# Antibody Fv mutations against a bacterial HIT domain-containing protein

The target was a bacterial HIT domain-containing protein: MNDCIFCKIADKTIPSMTVYEDKNTLVFMDTAMDVDGHILVIPRVHAKNILDCDEETLSHLMSTVKKISRHLVNSCGYEGVNLLNASGESAGQSVGHFHIHIVPRKKGDNIDAWPHFNGAEHDTKEMFRKLVIK

The starting Fv, numbered sequentially along each chain: VH: EVQLVQSGAEVKKPGSSVKVSCKASGYTFSNHDISWVRQAPGQGLEWMGEIDPLFDLTYYAQKFQGRVTITADESTSTAYMELSSLRSEDTAVYYCARLQPPVPENGPYWGQGTLVTVSS VL: NFMLTQPHSVSESPGKTVTISCTRSSGSIDDFFVQWYQQRPGSAPTTVIYRDNKRPSGVPDRFSGSIDSSSNSASLTISGLKTEDEADYYCQSLKLGPHDYVFGGGTKLTVL

The predicted pose of the binder on its target:
Amino acid sequence: MNDCIFCKIADKTIPSMTVYEDKNTLVFMDTAMDVDGHILVIPRVHAKNILDCDEETLSHLMSTVKKISRHLVNSCGYEGVNLLNASGESAGQSVGHFHIHIVPRKKGDNIDAWPHFNGAEHDTKEMFRKLVIK
Amino acid sequence: EVQLVQSGAEVKKPGSSVKVSCKASGYTFSNHDISWVRQAPGQGLEWMGEIDPLFDLTYYAQKFQGRVTITADESTSTAYMELSSLRSEDTAVYYCARLQPPVPENGPYWGQGTLVTVSS
Amino acid sequence: NFMLTQPHSVSESPGKTVTISCTRSSGSIDDFFVQWYQQRPGSAPTTVIYRDNKRPSGVPDRFSGSIDSSSNSASLTISGLKTEDEADYYCQSLKLGPHDYVFGGGTKLTVL
């Protein structure tokens, strides 16, 4: 909690370029300089990822993601967005505070937000039987 | 202890400009935005704009866009507000303030105010 | 056209309780924190409530803040009124996003 950099950003101990904020959510610029307009959306209440985030916090977070996505398309001249999230170490989560990346998109921007997958090892029916909620 | 100390009172003629300073102490200057708020005699508080000193980003209320310039000097921990084309209705007390709700501190902080009188 | 509306004045006797309202004209009061400032004549404002209902150190617990979603308003309540509470009181919030602050019109509290 005290070691969480995103908690410190949310409580203003660490400054950020704030795109939007309300009581529940903070939206700020990612500074990695990897793509134009890389935005992070975080809950102010600490949650590790989607797996332990309570329903009310999740609902506010996703409502804000929608608001920002609409703003980017309706007012900032973009044509679409990619929403990216990693929950868990195997998915590449490096900051233990729930965050959603928004990457604004235009035709010809040369961003590859959809990686190459090496193909499935198991057929779709086999995976369906494993994953279906009973 | 957080302190915001402003420059002294000024008397100005219509059409001129005024620049008010706000020296911050007791915290890392670049970590918090500084807002400017004015209060005409007998009137309420009116937000004018603010600066993010770390990123040098400024925001202005629409009413003041084009007449107000807010700057900051990190080396002296000082914010400035300059108001141009002064009119008699610009006579007011001008405050600098940290208006963002702080954690874990004792709330927002205000400077002592600077009286600017615009007399014809 | 966005406004935070406060009554122009309120008055009450020492020892009693007063409530000052702050009604948001558009958007939801639940979206952004409300702060409350006290301003005595000739002085700079001081904070009495931040983040809806938190008191800074040194502010008596007879000052409290609350939010009423149904009326889209915030309230400052001062119990056990003292003559030194006579002042102007302002609410403050954000208009529609960060870096866009708005104050209520102010309420003159008279302690009779």
């Amino acid at each position: 909690m005290n070691d969480c950099i995103f908690c410190k950003i949310a409580d203003k101990t660490i400054p950020s370029m704030t795109v939007y904020e309300d009581k529940n959510t903070l939206v700020f610029m990612d500074t990695a300089m990897d793509v134009d307009g890389h935005i992070l959306v975080i809950p102010r209440v600490h949650a590790k990822n989607i797996l332990d985030c309570d329903e009310e916090t999740l609902s506010h977070l996703m409502s804000t993601v929608k608001k920002i996505s609409r703003h980017l398309v309706n007012s900032c001249g973009y044509e679409g967005v990619n929403l990216l999230n990693a929950s868990g170490e195997s998915a590449g989560q490096s900051v233990g505070h729930f965050h959603i990346h928004i990457v604004p998109r235009k035709k010809g921007d040369n961003i590859d937000a959809w990686p190459h997958f090496n193909g499935a090892e198991h057929d779709t029916k086999e995976m369906f039987r494993k994953l279906v909620i009973k | 202890e957080v302190q915001l100390v402003q420059s002294g009172a000024e008397v100005k003629k219509p059409g001129s400009s005024v620049k008010v300073s706000c020296k911050a102490s007791g915290y890392t200057f670049s970590n918090h935005d500084i807002s400017w708020v004015r209060q005409a005699p007998g009137q309420g508080l009116e937000w004018m704009g603010e600066i993010d000193p770390l990123f040098d980003l400024t925001y202005y209320a629409q009413k003041f866009q084009g007449r107000v310039t807010i700057t900051a000097d990190e080396s002296t921990s000082t914010a400035y507000m300059e108001l141009s084309s002064l009119r008699s209705e610009d006579t007011a007390v001008y405050y600098c303030a940290r208006l963002q709700p702080p954690v874990p501190e004792n709330g927002p902080y205000w400077g002592q105010g600077t009286l600017v009188t615009v007399s014809s | 056209n966005f406004m935070l509306t406060q009554p122009h004045s309120v008055s009450e006797s020492p020892g009693k309780t007063v409530t000052i309202s702050c009604t948001r004209s558009s958007g939801s009061i639940d979206d952004f924190f409300v702060q409350w400032y006290q301003q005595r004549p000739g002085s700079a404002p001081t904070t009495v409530i931040y983040r809806d209902n938190k008191r800074p150190s040194g502010v008596p617990d007879r000052f409290s803040g609350s939010i009423d979603s149904s009326s889209n308003s915030a309230s400052l309540t001062i119990s056990g009124l003292k003559t030194e509470d006579e002042a102007d009181y302002y609410c403050q919030s954000l208009k529609l996003g960060p870096h866009d602050y708005v104050f209520g019109g102010g309420t003159k509290l008279t302690v009779l």

All structures and binding effects described here came from computational predictions, with nothing measured in the lab.

## Heavy-chain L54I

Heavy-chain L54I was predicted to be tolerated. Leucine and isoleucine both rested against target P15 from this CDR-H2 position, suggesting that the contact could accommodate either branching pattern. The starting design remained the current lead.

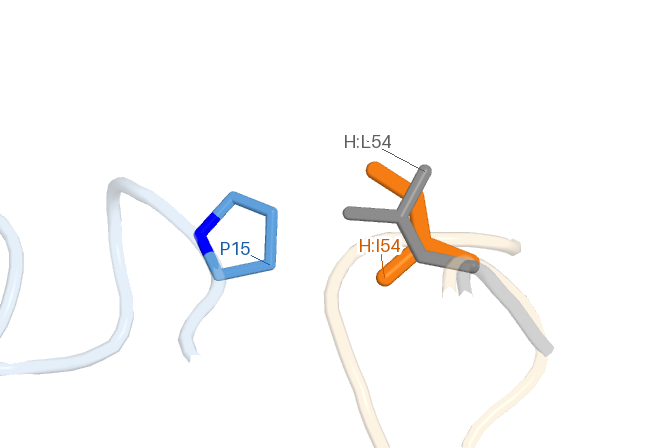
Heavy-chain L54I beside target P15, with the old side chain in gray, the new one in orange and the target in blue. In every panel, a dashed line is a polar contact in that particular model; the text counts only contacts that most of the models share.

## Light-chain P98E

Light-chain P98E was predicted to destabilize the complex severely. The CDR-L3 proline had lain along target T18, V19, Y20 and E21, and the mutant could not be placed reliably. Losing a rigid ring probably cost both packing and loop shape, and a negative charge near target E21 may have added repulsion.

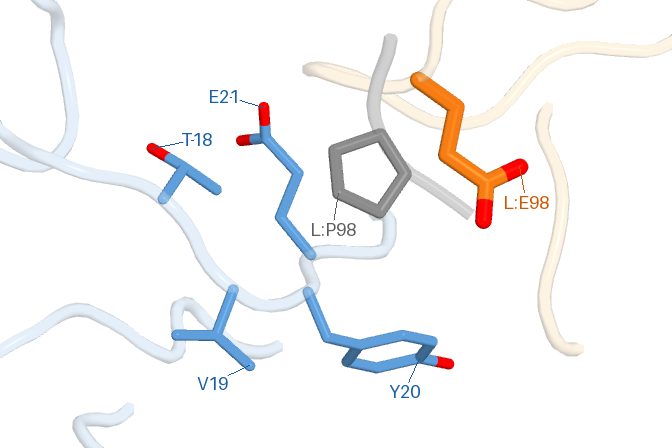
Light-chain P98E with target T18, V19, Y20 and E21.

## Heavy-chain F55I

Heavy-chain F55I was predicted to diminish binding sharply. In CDR-H2, phenylalanine had covered target S16 and M17, whereas isoleucine gave no dependable binding geometry. Hydrophobicity alone was apparently insufficient, perhaps because this surface needed the reach and flat face of a ring.

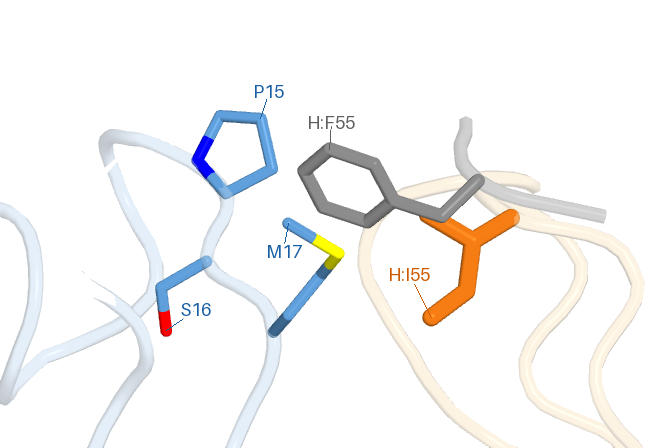
Heavy-chain F55I with target P15, S16 and M17.

## Light-chain D30N

The prediction for light-chain D30N was neutral, and the mutation was not kept. This CDR-L1 residue only grazed target K23 as either acid or amide, so its charge seemed to contribute little.

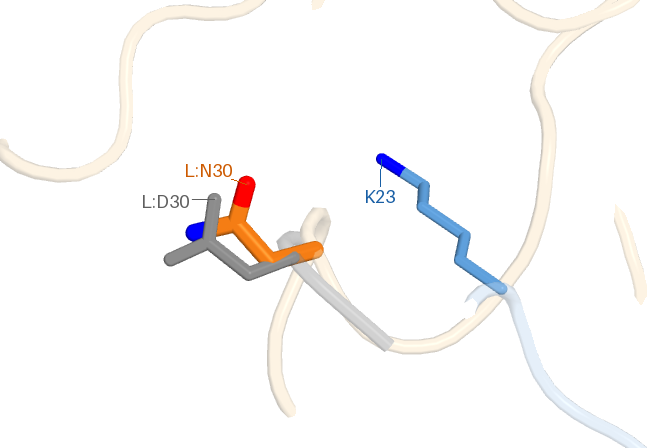
Light-chain D30N beside target K23.

## Heavy-chain N31R

Heavy-chain N31R was predicted to be highly damaging. The CDR-H1 asparagine had sat against target P15, but the mutant's placement was too uncertain to assign contacts. A long, positively charged side chain may have been a poor match for a nonpolar proline with target K12 nearby.

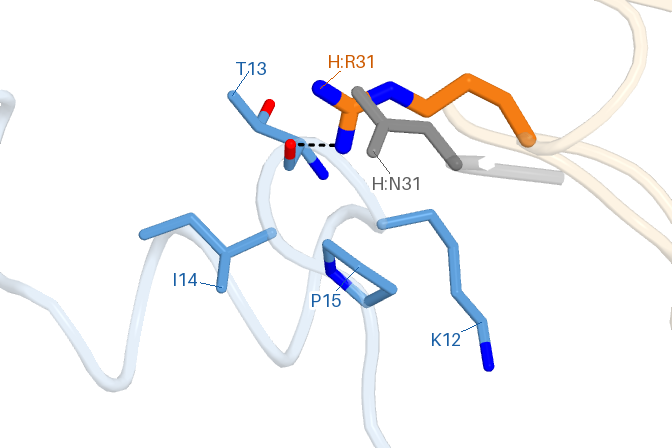
Heavy-chain N31R with target K12, T13, I14 and P15.

## Light-chain I29T+F32G

Together, light-chain I29T+F32G were predicted to destabilize the complex greatly. Within CDR-L1, I29 had made a backbone hydrogen bond to target K23, and F32 had packed against target Y20 and D22. No reliable arrangement emerged for the mutant. Glycine removed an entire aromatic side chain and threonine could have altered the loop's support, but their effects could not be separated.

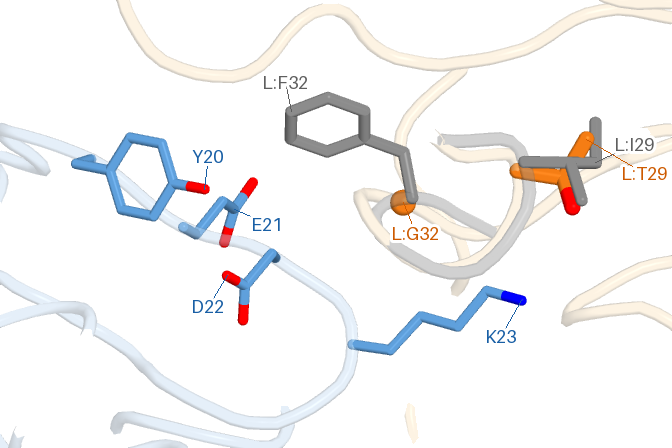
Light-chain I29T+F32G laid onto the earlier design's pose, with target Y20, E21, D22 and K23.

## Heavy-chain N31Y

Heavy-chain N31Y was predicted to boost binding, and this mutant became the current lead. The residue contacted target P15 both before and after, so the gain probably came from a better fit to the same partner. Aromatic faces often stack favorably against proline rings, an interaction that asparagine could not offer.

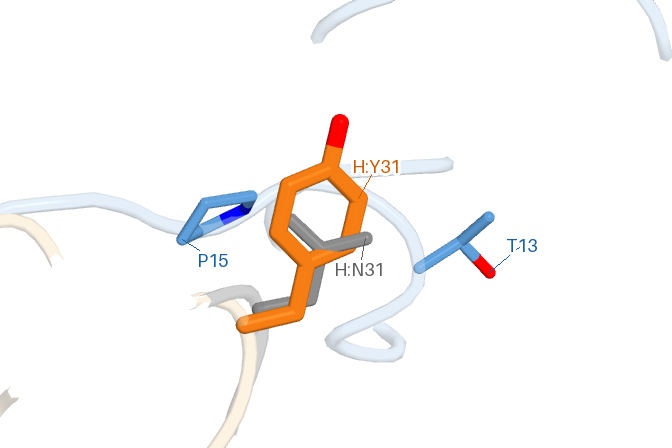
Heavy-chain N31Y with target T13 and P15.

## Heavy-chain H32W

Added to the current lead, heavy-chain H32W was predicted to diminish binding drastically. The CDR-H1 histidine had only brushed target K12, yet tryptophan left the complex without a trustworthy model. That light contact did not explain so large a loss, although the bigger ring may have lacked room.

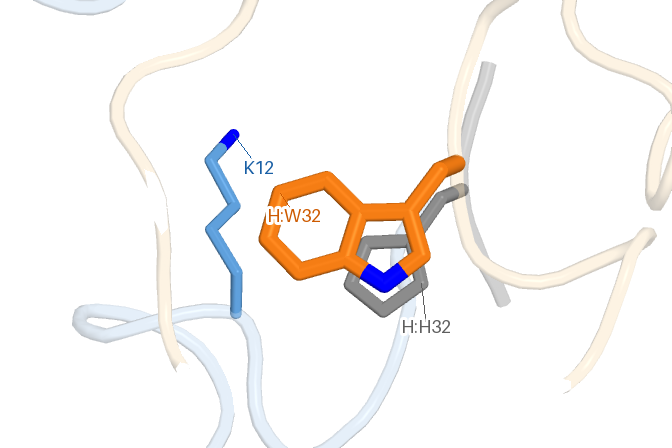
Heavy-chain H32W beside target K12.

## Light-chain F32L

Light-chain F32L was predicted to be very damaging. Phenylalanine had leaned on target Y20 and D22, and with leucine the binding mode became uncertain. This single mutation showed that the position mattered in its own right, probably because a smaller, branched side chain could not replace the broad aromatic surface.

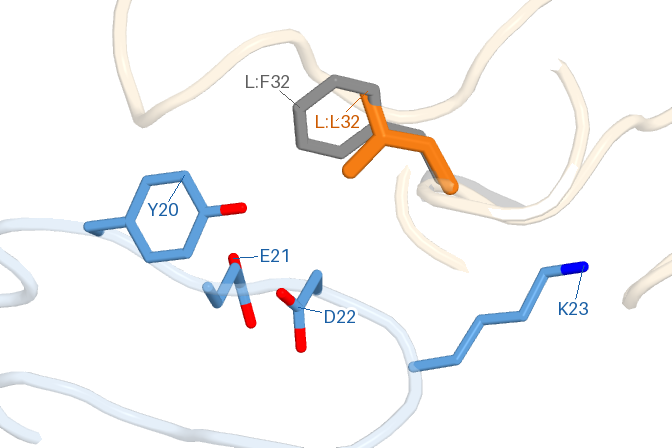
Light-chain F32L with target Y20, E21, D22 and K23.

## Light-chain D31S

Light-chain D31S was predicted to diminish binding and was dropped. The hydrogen bond between this CDR-L1 residue's backbone and that of target K23 survived, and light-chain D30 gained a backbone hydrogen bond to the same lysine. These contacts did not account for the decline.

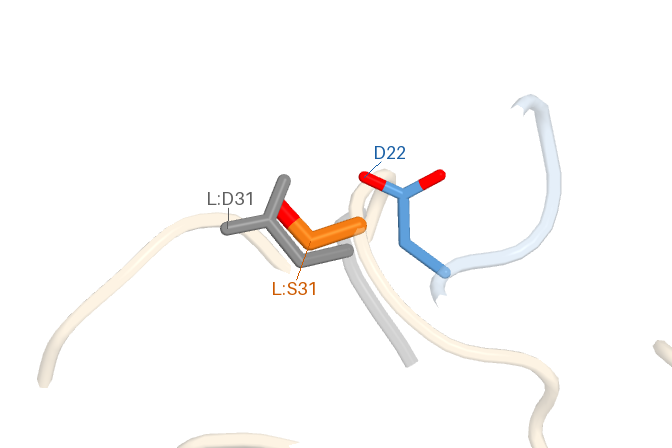
Light-chain D31S beside target D22.

## Heavy-chain Y31L + light-chain F32H

Strong destabilization was predicted for heavy-chain Y31L + light-chain F32H, which yielded no convincing bound structure. The tyrosine had contacted target P15, and the phenylalanine target Y20 and D22. Leucine gave up an aromatic face at one site, while histidine put a smaller, more polar ring at the other. Either or both could have been responsible.

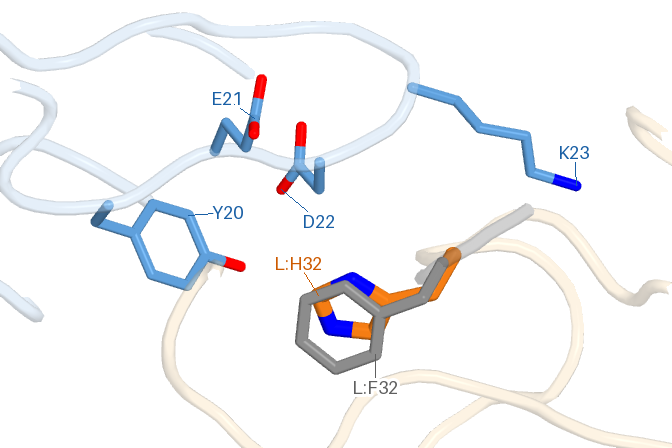
Light-chain F32H with target Y20, E21, D22 and K23.

## Heavy-chain L54I + light-chain L96G

Heavy-chain L54I + light-chain L96G was predicted to be advantageous, and both mutations joined heavy-chain N31Y in the current lead. Isoleucine preserved the packing against target P15, and in CDR-L3 glycine, like leucine, made only marginal contact with target Y20.

The contacts therefore offered no clear explanation. Heavy-chain L54I had been neutral alone, which hinted that glycine helped, perhaps by letting its loop relax. However, that earlier mutant lacked heavy-chain Y31, and light-chain L96G was never tested alone, so the gain could only be assigned to the pair.

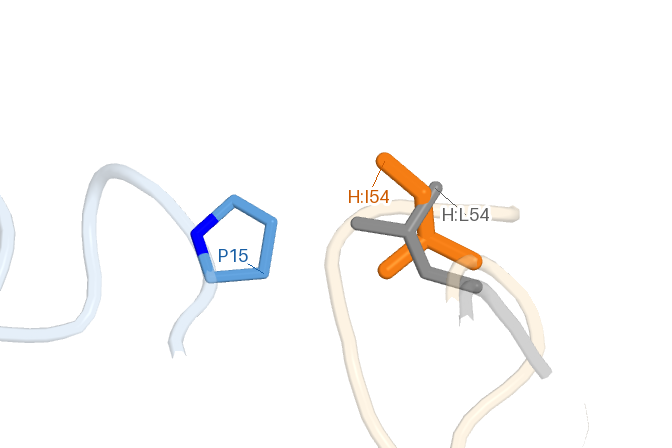
Heavy-chain L54I beside target P15.

## Light-chain F33P

Light-chain F33P was predicted to destabilize the complex badly. This CDR-L1 phenylalanine had lain against target K23, and the mutant had no well-defined position on the target. Proline removed the aromatic surface and restricted the backbone, which may also have disturbed neighboring residues that held the same lysine.

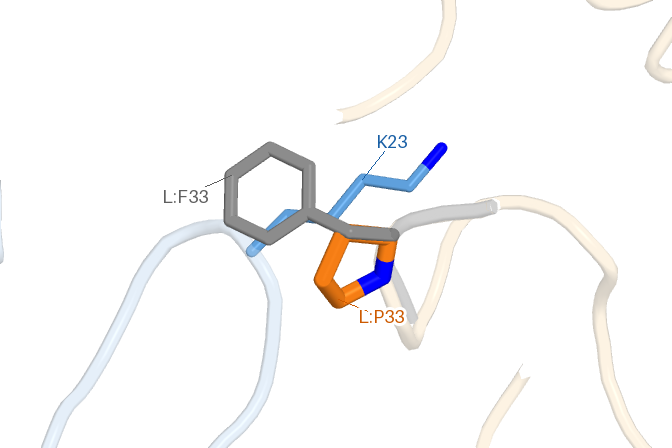
Light-chain F33P laid onto the earlier design's pose, beside target K23.

## Heavy-chain D52L

Heavy-chain D52L was predicted to stabilize the complex and was carried into the current lead. The CDR-H2 aspartate had just reached target S16, whereas leucine lightly touched both P15 and S16. Elsewhere, heavy-chain H32 gained a hydrogen bond to the backbone of target K12.

Partly burying a charge without a partner is costly, so a nonpolar residue plausibly suited the edge of this proline patch better. With so little direct contact, some of the benefit may have come from a small shift in the neighboring loops.

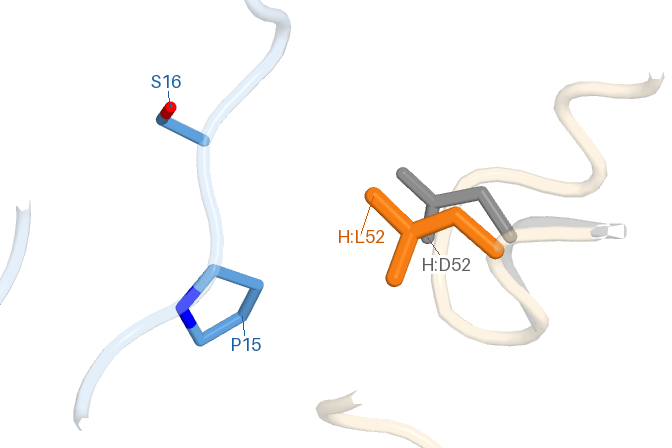
Heavy-chain D52L with target P15 and S16.

## Heavy-chain I54E + light-chain D52Y

Heavy-chain I54E + light-chain D52Y was predicted to be severely damaging. Glutamate still contacted target P15, but set a charge against a nonpolar ring. In CDR-L2, tyrosine replaced the salt bridge to target K23 with simple packing. A backbone hydrogen bond to that lysine also moved from light-chain I29 to D30. Both the misplaced charge and the lost salt bridge were plausible causes, and neither was isolated.

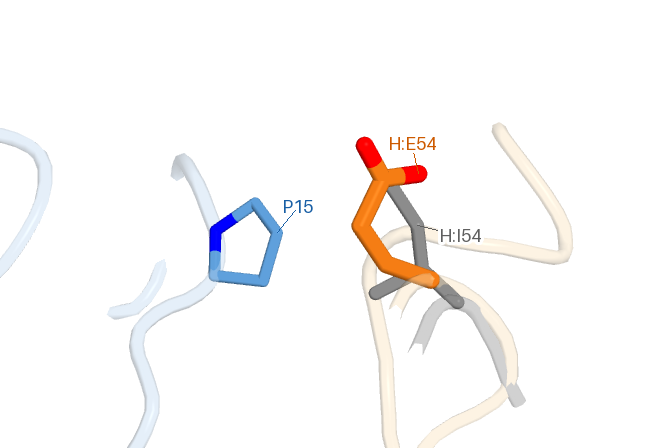
Heavy-chain I54E beside target P15.

## Light-chain D31Q

Light-chain D31Q was predicted to be tolerated, leaving the current lead unchanged. Glutamine kept the backbone pairing with target K23, hydrogen-bonded to target Y20 and packed against target D22. Light-chain D30 again took over from I29 in bonding to the lysine. The added contacts brought no net advantage, though the contrast with serine suggested that this position could lose its charge if other interactions compensated.

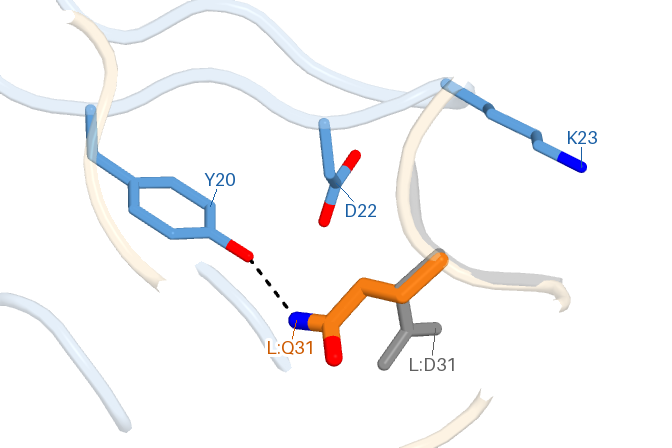
Light-chain D31Q with target Y20, D22 and K23.

## Heavy-chain N31Y+D52L+L54I + light-chain L96G

The best design overall combined these mutations: VH: EVQLVQSGAEVKKPGSSVKVSCKASGYTFSYHDISWVRQAPGQGLEWMGEILPIFDLTYYAQKFQGRVTITADESTSTAYMELSSLRSEDTAVYYCARLQPPVPENGPYWGQGTLVTVSS VL: NFMLTQPHSVSESPGKTVTISCTRSSGSIDDFFVQWYQQRPGSAPTTVIYRDNKRPSGVPDRFSGSIDSSSNSASLTISGLKTEDEADYYCQSLKGGPHDYVFGGGTKLTVL

It was predicted to bind far better than the starting Fv, and its interface was modelled with confidence. In that model, heavy-chain F55 also reached target P15. From heavy-chain CDR-H3, Q100 hydrogen-bonded to target K12, P102 packed against that lysine, and V103 paired its backbone with that of target D11.

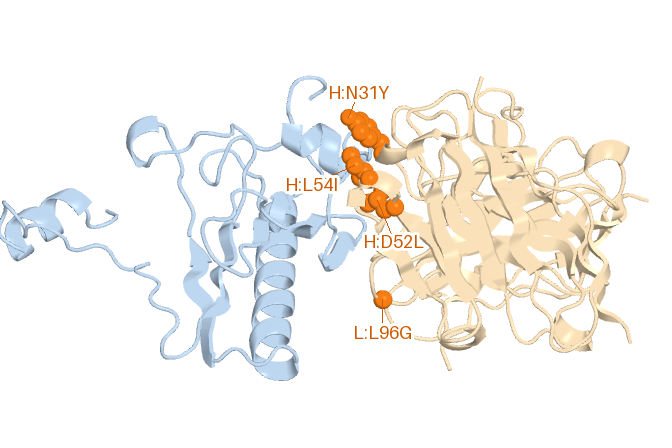
The whole final complex, with the target in pale blue, the binder in pale orange and side chains that differ from the start as orange spheres.

## What the predictions favored

Around target P15, S16 and M17, the predictions favored aromatic residues at heavy-chain 31 and 55, with leucine at 52 and leucine or isoleucine at 54. Heavy-chain H32 and CDR-H3 held the adjoining D11 and K12 segment of the target.

Along target T18 to K23, they favored keeping the rings of light-chain F32, F33 and P98. Target K23 was also held by CDR-L1 backbone hydrogen bonds and a salt bridge from light-chain D52, an acid that seemed worth retaining although it was only changed in a pair.

The changes to avoid were replacing the contacting phenylalanines, even with other hydrophobic residues, putting charge beside target P15 or at light-chain 98, enlarging heavy-chain H32 to tryptophan, and shortening light-chain D31 to serine. Extra hydrogen bonds alone did not reliably improve predicted binding.